# Side-chain swaps in a minibinder for a Bacillota acyltransferase

The target is 1-acyl-sn-glycerol-3-phosphate acyltransferase from Bacillota.

Target sequence: MLYKVIRQLFAWIFQIFYRWDVQGRENLPDEGAFLLCANHISWWDPPLMGAVTSRTVRFMAKEELFKIPVFGKILPKVNAFPVKRDSADRRAIKTALDTLKSGGVVGIFPEGTRSKTDDLLPPQAGVGLIAVKSEAPVVPAAIVGPYKLFRPIQVRIGKPMTFPQHYGTRVKAEHLEDTAQKIMEEIGRLRKV

Starting binder: MSEEEENTILVLLLIQVIKIDFYDEMIDDVREAGGGGEELIRLIRAFKSMMESTFDALMRLVQ

The predicted pose of the binder on its target:
Amino acid sequence: MLYKVIRQLFAWIFQIFYRWDVQGRENLPDEGAFLLCANHISWWDPPLMGAVTSRTVRFMAKEELFKIPVFGKILPKVNAFPVKRDSADRRAIKTALDTLKSGGVVGIFPEGTRSKTDDLLPPQAGVGLIAVKSEAPVVPAAIVGPYKLFRPIQVRIGKPMTFPQHYGTRVKAEHLEDTAQKIMEEIGRLRKV
Amino acid sequence: MSEEEENTILVLLLIQVIKIDFYDEMIDDVREAGGGGEELIRLIRAFKSMMESTFDALMRLVQ
Repeated sequence: MLYKVIRQLFAWIFQIFYRWDVQGRENLPDEGAFLLCANHISWWDPPLMGAVTSRTVRFMAKEELFKIPVFGKILPKVNAFPVKRDSADRRAIKTALDTLKSGGVVGIFPEGTRSKTDDLLPPQAGVGLIAVKSEAPVVPAAIVGPYKLFRPIQVRIGKPMTFPQHYGTRVKAEHLEDTAQKIMEEIGRLRKV
Repeated sequence: MSEEEENTILVLLLIQVIKIDFYDEMIDDVREAGGGGEELIRLIRAFKSMMESTFDALMRLVQ
């Protein structure tokens, strides 16, 4: 309920103030689980990616954001879930996999903000792990900025990607890195179109 | 307070955050244009301050 209201609010903002130009919306599945992966340039990115689809998208959000009074109350109500900075966050990965297993949509920004970490899995490997373990299609999207009032923000949504060569096999770091790299390469290609 | 009432206030709070961000963007745009604009920046900051006061009042309702 609150999710739809906030999505509509942001759709109006992007249409009126950022004159959004969304290409490839037809590539978003109408049904079934998928992983929505986009580059990350602004705090506007999660609401933008949520606004381009009628599907409810569950985004990973930095744990620190849940401590800010307004966002701490809104983020849970829009189904965002926390992820710890600088660590392998098994709970966040499990939440993403459970959401995808139930036919839901998970939004991830593979670039992440993990700047220094001793984690077992890097941020790119995390998106690879979720993609391979869930076996859900990955929909790549490019956000081409910057966000400037009354100047267009562009969103370019690519065709779903699958990685059946890695599905059902023992999880290997190189397979997760390959998956994450291919996703980032497609986002990069979409940014240049 | 009911869930519906809390959700309404949260949406209003989000709108205030967005307005404040828009005023910050306007200030940046005026500065990039150069050639003064100090009076316009001062006016924009006055409106931003009003929005911040509205934000604070709404925050008290959801605490």

All structures and binding effects described here are computed, not measured.

## The first helix and the target's aromatic residues

Problem: What does Glu25→Gln do to the starting binder?

Solution: The predicted effect is strongly positive. Like glutamate, glutamine hydrogen-bonds to target Tyr18 and rests against Leu149, but it adds a hydrogen bond to the Leu149 backbone, plausibly because an amide can donate as well as accept. Binder Asp21 also gains packing against target Trp43 and Trp44 and a hydrogen bond to Trp43. This variant becomes the baseline.

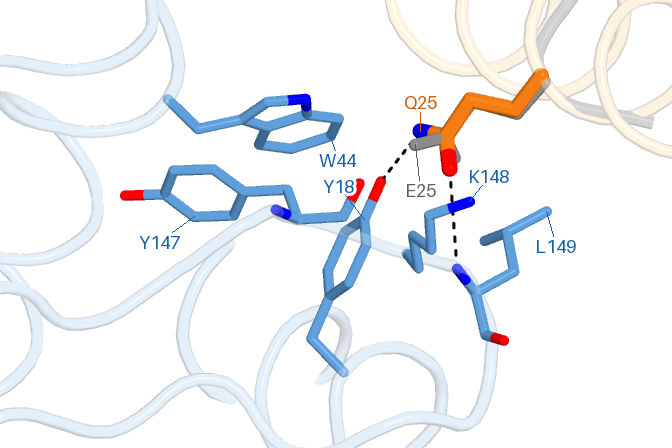
Glu25→Gln, with the old side chain gray, the new one orange, and target residues including Tyr18 and Leu149 blue. These views use one predicted model apiece and draw its polar contacts as dashes; the discussion ignores those that don't recur across predictions.

Problem: How does Val17→Tyr compare with this baseline?

Solution: It is predicted to be neutral. Tyrosine keeps valine's contact with target Trp43 and also reaches Phe71, to no evident advantage. Val17 stays.

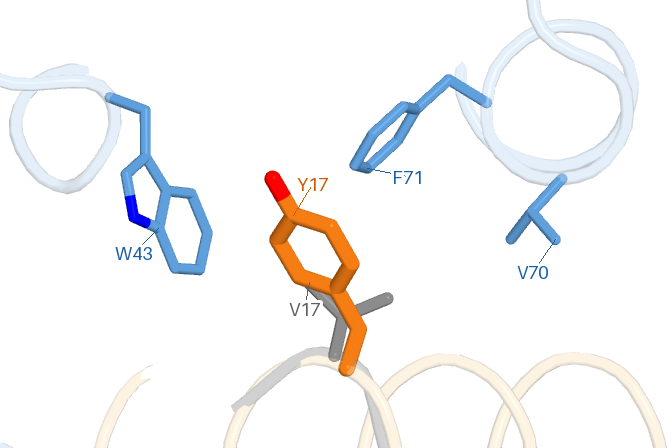
Val17→Tyr beside target Trp43, Val70 and Phe71.

Problem: What about Val17→Ile?

Solution: Expected affinity is about the same. Isoleucine trades target Trp43 for Val70 and Phe71, while binder Val62 stops packing against target Lys73. Position 17 seems to accept various hydrophobic shapes, and valine is retained.

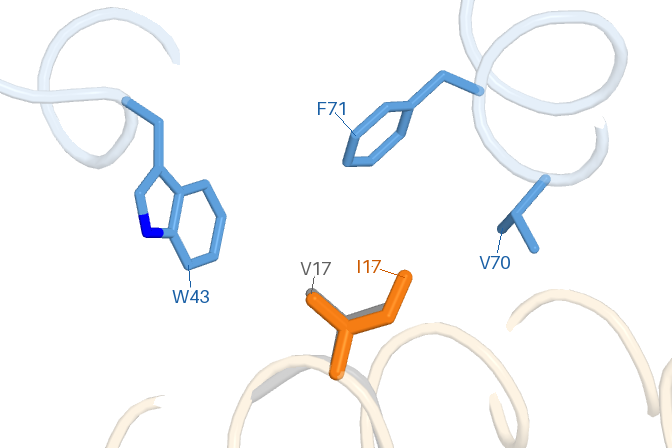
Val17→Ile beside target Trp43, Val70 and Phe71.

Problem: One turn earlier, what follows from Leu13→Asp?

Solution: The swap is predicted to impair binding severely and is dropped. Leucine lies against target Val70, whereas the aspartate variant cannot be placed reliably, so its contacts are unknown. A likely cause is the cost of stripping water from a charge beside a nonpolar surface.

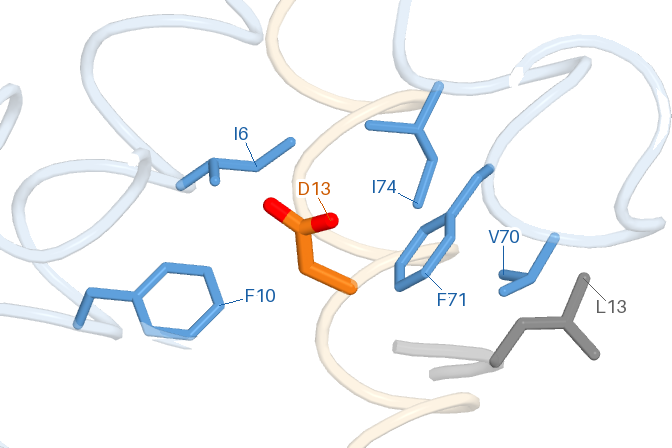
Leu13→Asp laid onto the baseline's pose, with target Val70, Phe71 and Ile74.

## The second helix

Problem: Does Arg42→Lys alter predicted binding?

Solution: The computed effect is negligible. Neither basic side chain holds a lasting contact with the target, and Arg42 remains.

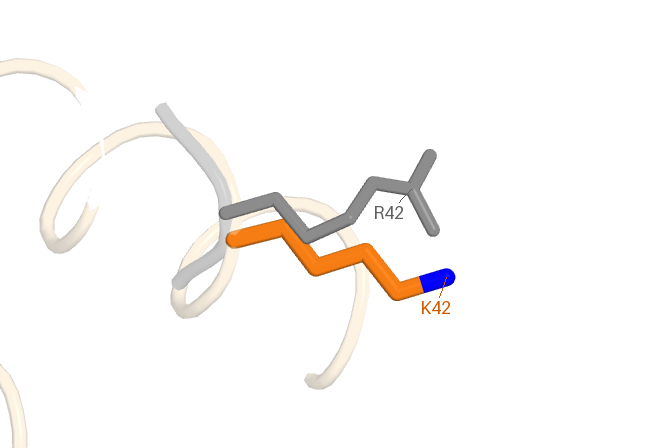
Arg42→Lys, with no target residue near enough to draw.

Problem: How does Phe55→Arg fare?

Solution: It is computed to be favorable and joins the baseline. Both side chains pack against target Val70, so the contacts do not explain the gain. Arginine's hydrocarbon stem may preserve the packing while its charged tip faces water.

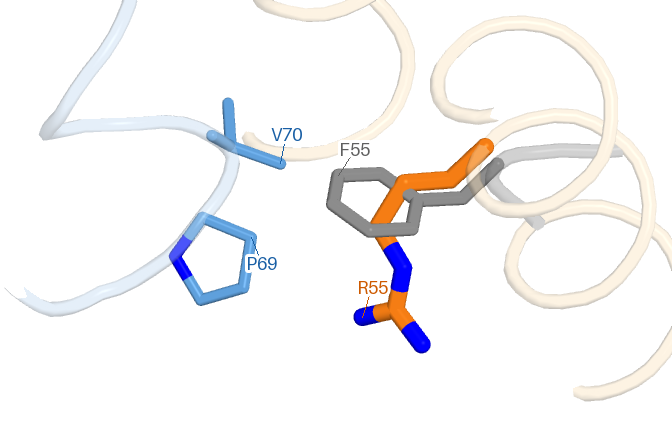
Phe55→Arg next to target Pro69 and Val70.

## The target's loops and binder positions outside the interface

Problem: With Arg55 in place, what does Gln25→Trp do?

Solution: It is expected to reduce affinity sharply. Tryptophan still touches target Leu149 but forfeits the hydrogen bonds to that residue's backbone and to Tyr18. A new contact between binder Leu14 and target Leu9 does not compensate. The site appears to need well-placed polar groups more than bulk, and Gln25 stays.

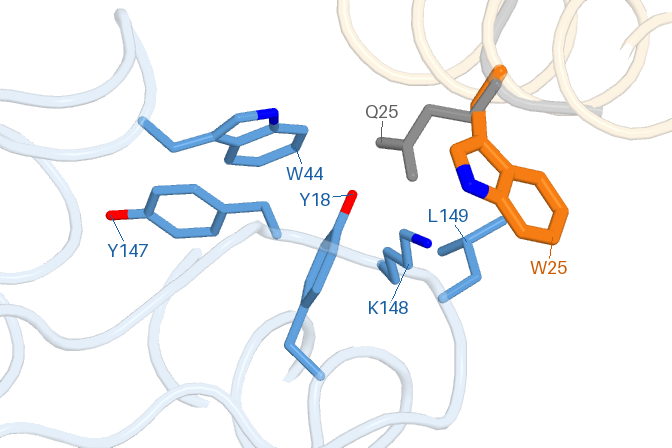
Gln25→Trp near target Tyr18, Lys148 and Leu149.

Problem: How does Arg42→Lys behave on the baseline that carries Arg55?

Solution: It is again predicted to be neutral. Neither residue steadily engages the target, and the swap is set aside.

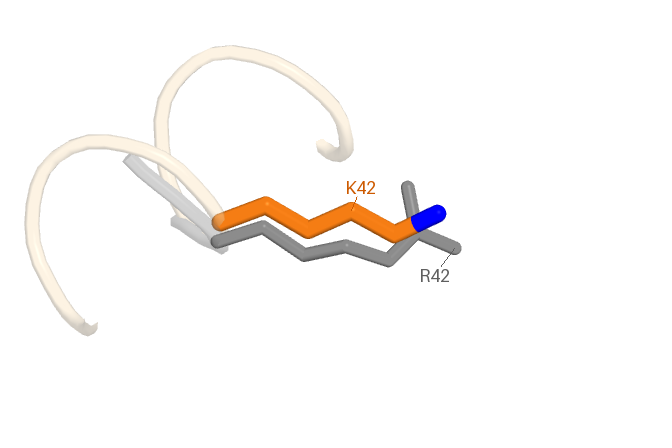
Arg42→Lys, with no target residue within drawing range.

Problem: What is the effect of Asp21→Met in the first helix?

Solution: It is predicted to be highly deleterious. Aspartate packs against target Trp43 and Trp44 and hydrogen-bonds to them, while methionine keeps only the packing. Binder Gln25 also loses its bond to the target's Leu149 backbone, although binder Leu14 gains contact with target Leu9. Tryptophan is hydrophobic but can donate a hydrogen bond, which probably explains why a carboxylate suits this spot. Asp21 is kept.

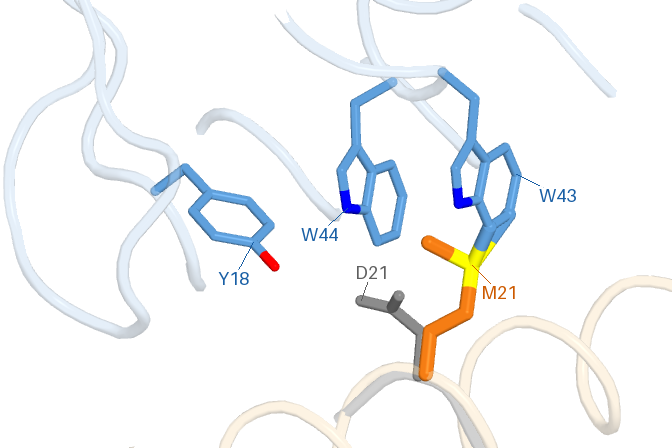
Asp21→Met with target Tyr18, Trp43 and Trp44.

Problem: Nearer the start of that helix, what does Thr8→Ile do?

Solution: Predicted binding hardly changes. Polar or nonpolar, this side chain makes no persistent target contact. Thr8 remains.

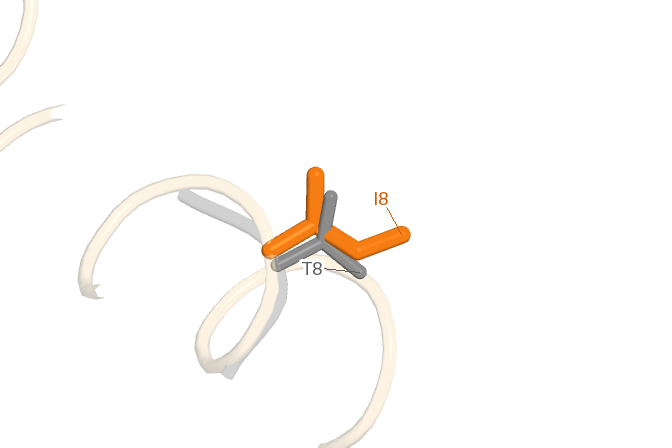
Thr8→Ile, with no target residue close enough to show.

## The hydrophobic patch and its lysine rim

Problem: What happens with Phe22→Ala?

Solution: The predicted effect is negative. The ring fits against target Phe17, Tyr18, Trp44 and Leu149, whereas alanine reaches only Leu149. Binder Asp21 also loses its hydrogen bond to target Trp43, and binder Gln25 its packing against Leu149. A methyl group seems too small to fill this space, so Phe22 stays.

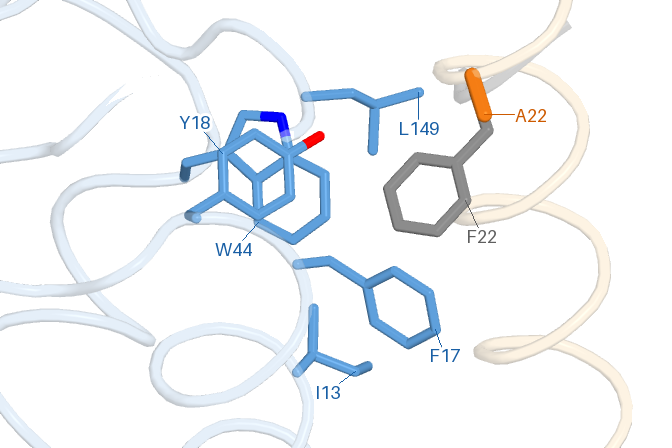
Phe22→Ala among target Phe17, Tyr18, Trp44 and Leu149.

Problem: How does Glu6→Asn compare with the baseline?

Solution: Affinity is expected to hold roughly steady. The salt bridge to target Lys77 gives way to a glancing contact. Binder Asn7 also loses its hydrogen bond to Lys77, and binder Val62 its backbone bond to target Lys73. These bonds may be worth little because water competes for them. Glu6 is retained.

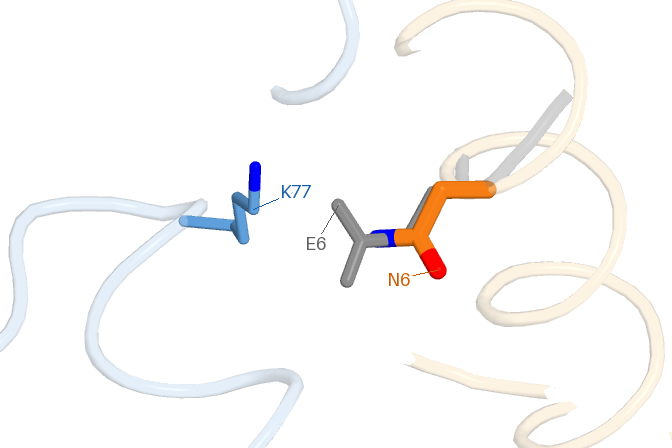
Glu6→Asn beside target Lys77.

Problem: Back at position 22, what does Phe22→Met do?

Solution: This swap is predicted to be neutral. Methionine loses target Trp44 but keeps Phe17, Tyr18 and Leu149. Binder Gln25 shifts its packing from Leu149 to Tyr18, binder Met26 meets Leu149, and binder Asp21 loses its hydrogen bond to target Trp43. The contrast with alanine suggests that nonpolar bulk matters more than aromaticity. The baseline keeps Phe22.

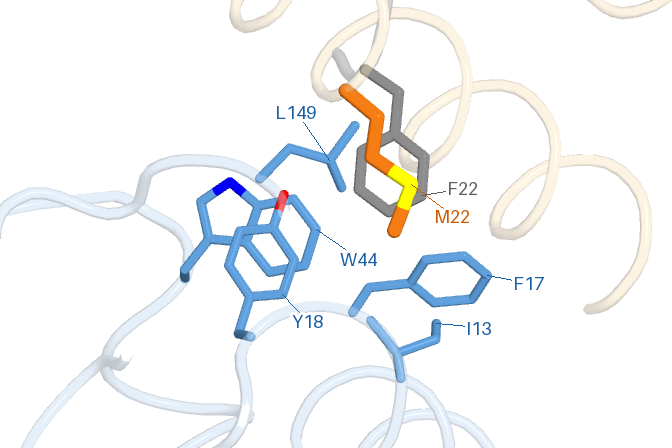
Phe22→Met among target Phe17, Tyr18, Trp44 and Leu149.

Problem: What comes of Leu14→Met?

Solution: Computed binding is essentially unchanged. Methionine keeps target Phe10 and Ile74 and exchanges Ile6 for Phe71. Binder Leu10 and Ile18 pick up target Leu2 and Leu9, respectively. One hydrophobic arrangement apparently serves as well as the other, and Leu14 stays.

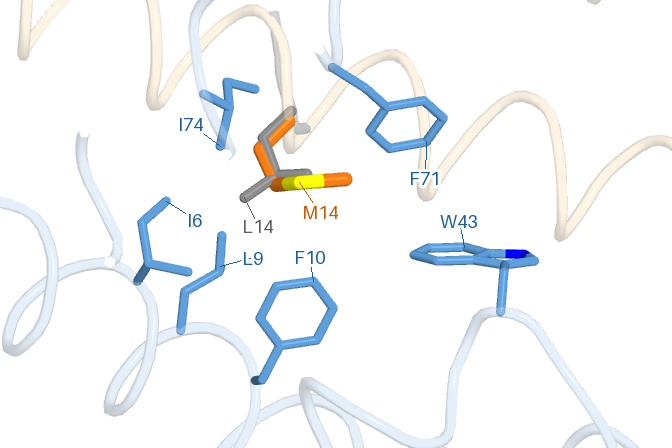
Leu14→Met with target Ile6, Phe10, Phe71 and Ile74.

## The target helix from Pro69 to Lys77

Problem: How does Met59→Leu, in the binder's second helix, fare?

Solution: It makes little predicted difference. Leucine preserves methionine's contacts with target Pro69 and Val70 but gives up Lys73, a contact that seems dispensable. Met59 remains.

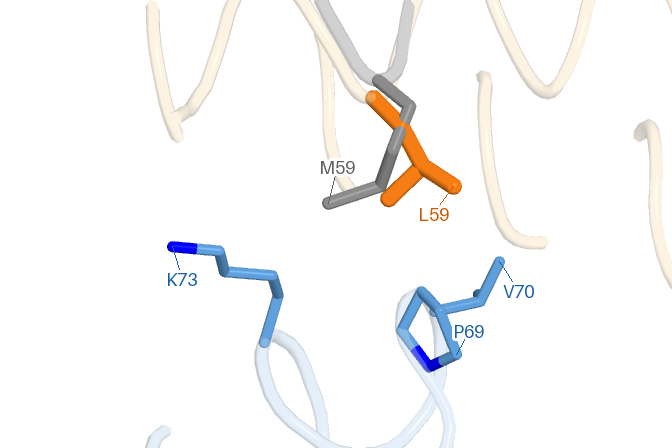
Met59→Leu near target Pro69, Val70 and Lys73.

Problem: What does Leu13→Ala do?

Solution: It is predicted to improve binding and enters the baseline. Alanine touches target Val70 as leucine does, while binder Val62 loses its packing against target Lys73, so the contacts offer no clear explanation. Taken with the aspartate result, this suggests a tight nonpolar spot where a small, uncharged side chain sits more easily.

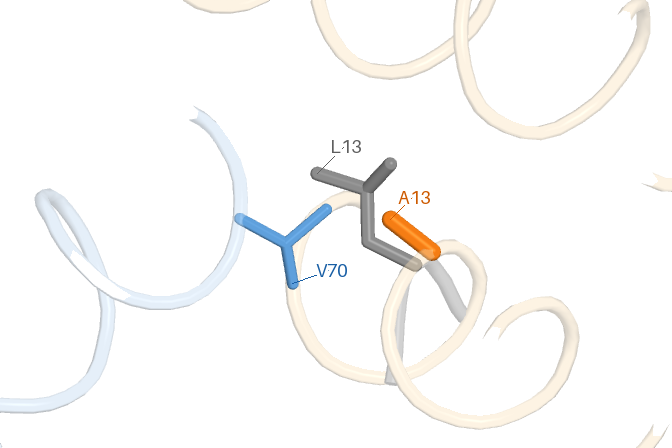
Leu13→Ala against target Val70.

Problem: What is the effect of Glu3→Ile?

Solution: It is computed to be neutral. Glutamate only grazes target Lys77, and isoleucine finds no stable partner on the target. Glu3 stays.

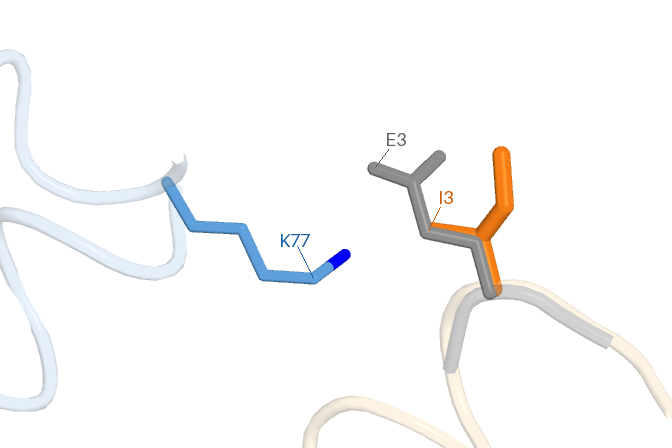
Glu3→Ile with target Lys77.

## The whole interface

The best variant is Leu13→Ala/Glu25→Gln/Phe55→Arg. It is predicted to bind far better than the starting design, with a confidently modelled interface.

Its sequence: MSEEEENTILVLALIQVIKIDFYDQMIDDVREAGGGGEELIRLIRAFKSMMESTRDALMRLVQ

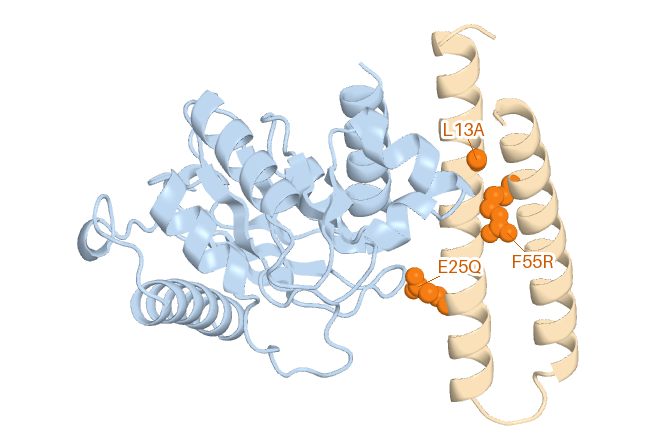
The final complex, with the target pale blue, the binder pale orange, and the side chains from Leu13→Ala/Glu25→Gln/Phe55→Arg as orange spheres.

The predictions favor a hydrophobic face on the binder's first helix. Leu10, Leu14, Ile15, Val17 and Ile18 cover a target surface that includes Ile6, Leu9, Phe10, Ile13, Val70 and Ile74. Binder position 22 calls for a sizeable nonpolar side chain, phenylalanine or methionine, against target Phe17, Tyr18 and Leu149.

Beside that face, they favor specific hydrogen-bonding partners: binder Asp21 for target Trp43 and Trp44, and binder Gln25 for target Tyr18 and the Leu149 backbone. Around target Val70, they prefer alanine to leucine at binder position 13 and arginine to phenylalanine at 55. Binder Asp29 forms a salt bridge with target Lys148, though no variant tests its value. Binder positions 3, 6, 8, 14, 17, 42 and 59 tolerate the swaps tried.

The predictions argue against a negative charge at binder position 13, a very small side chain at 22, and trading the hydrogen bonds at 21 or 25 for hydrophobic bulk.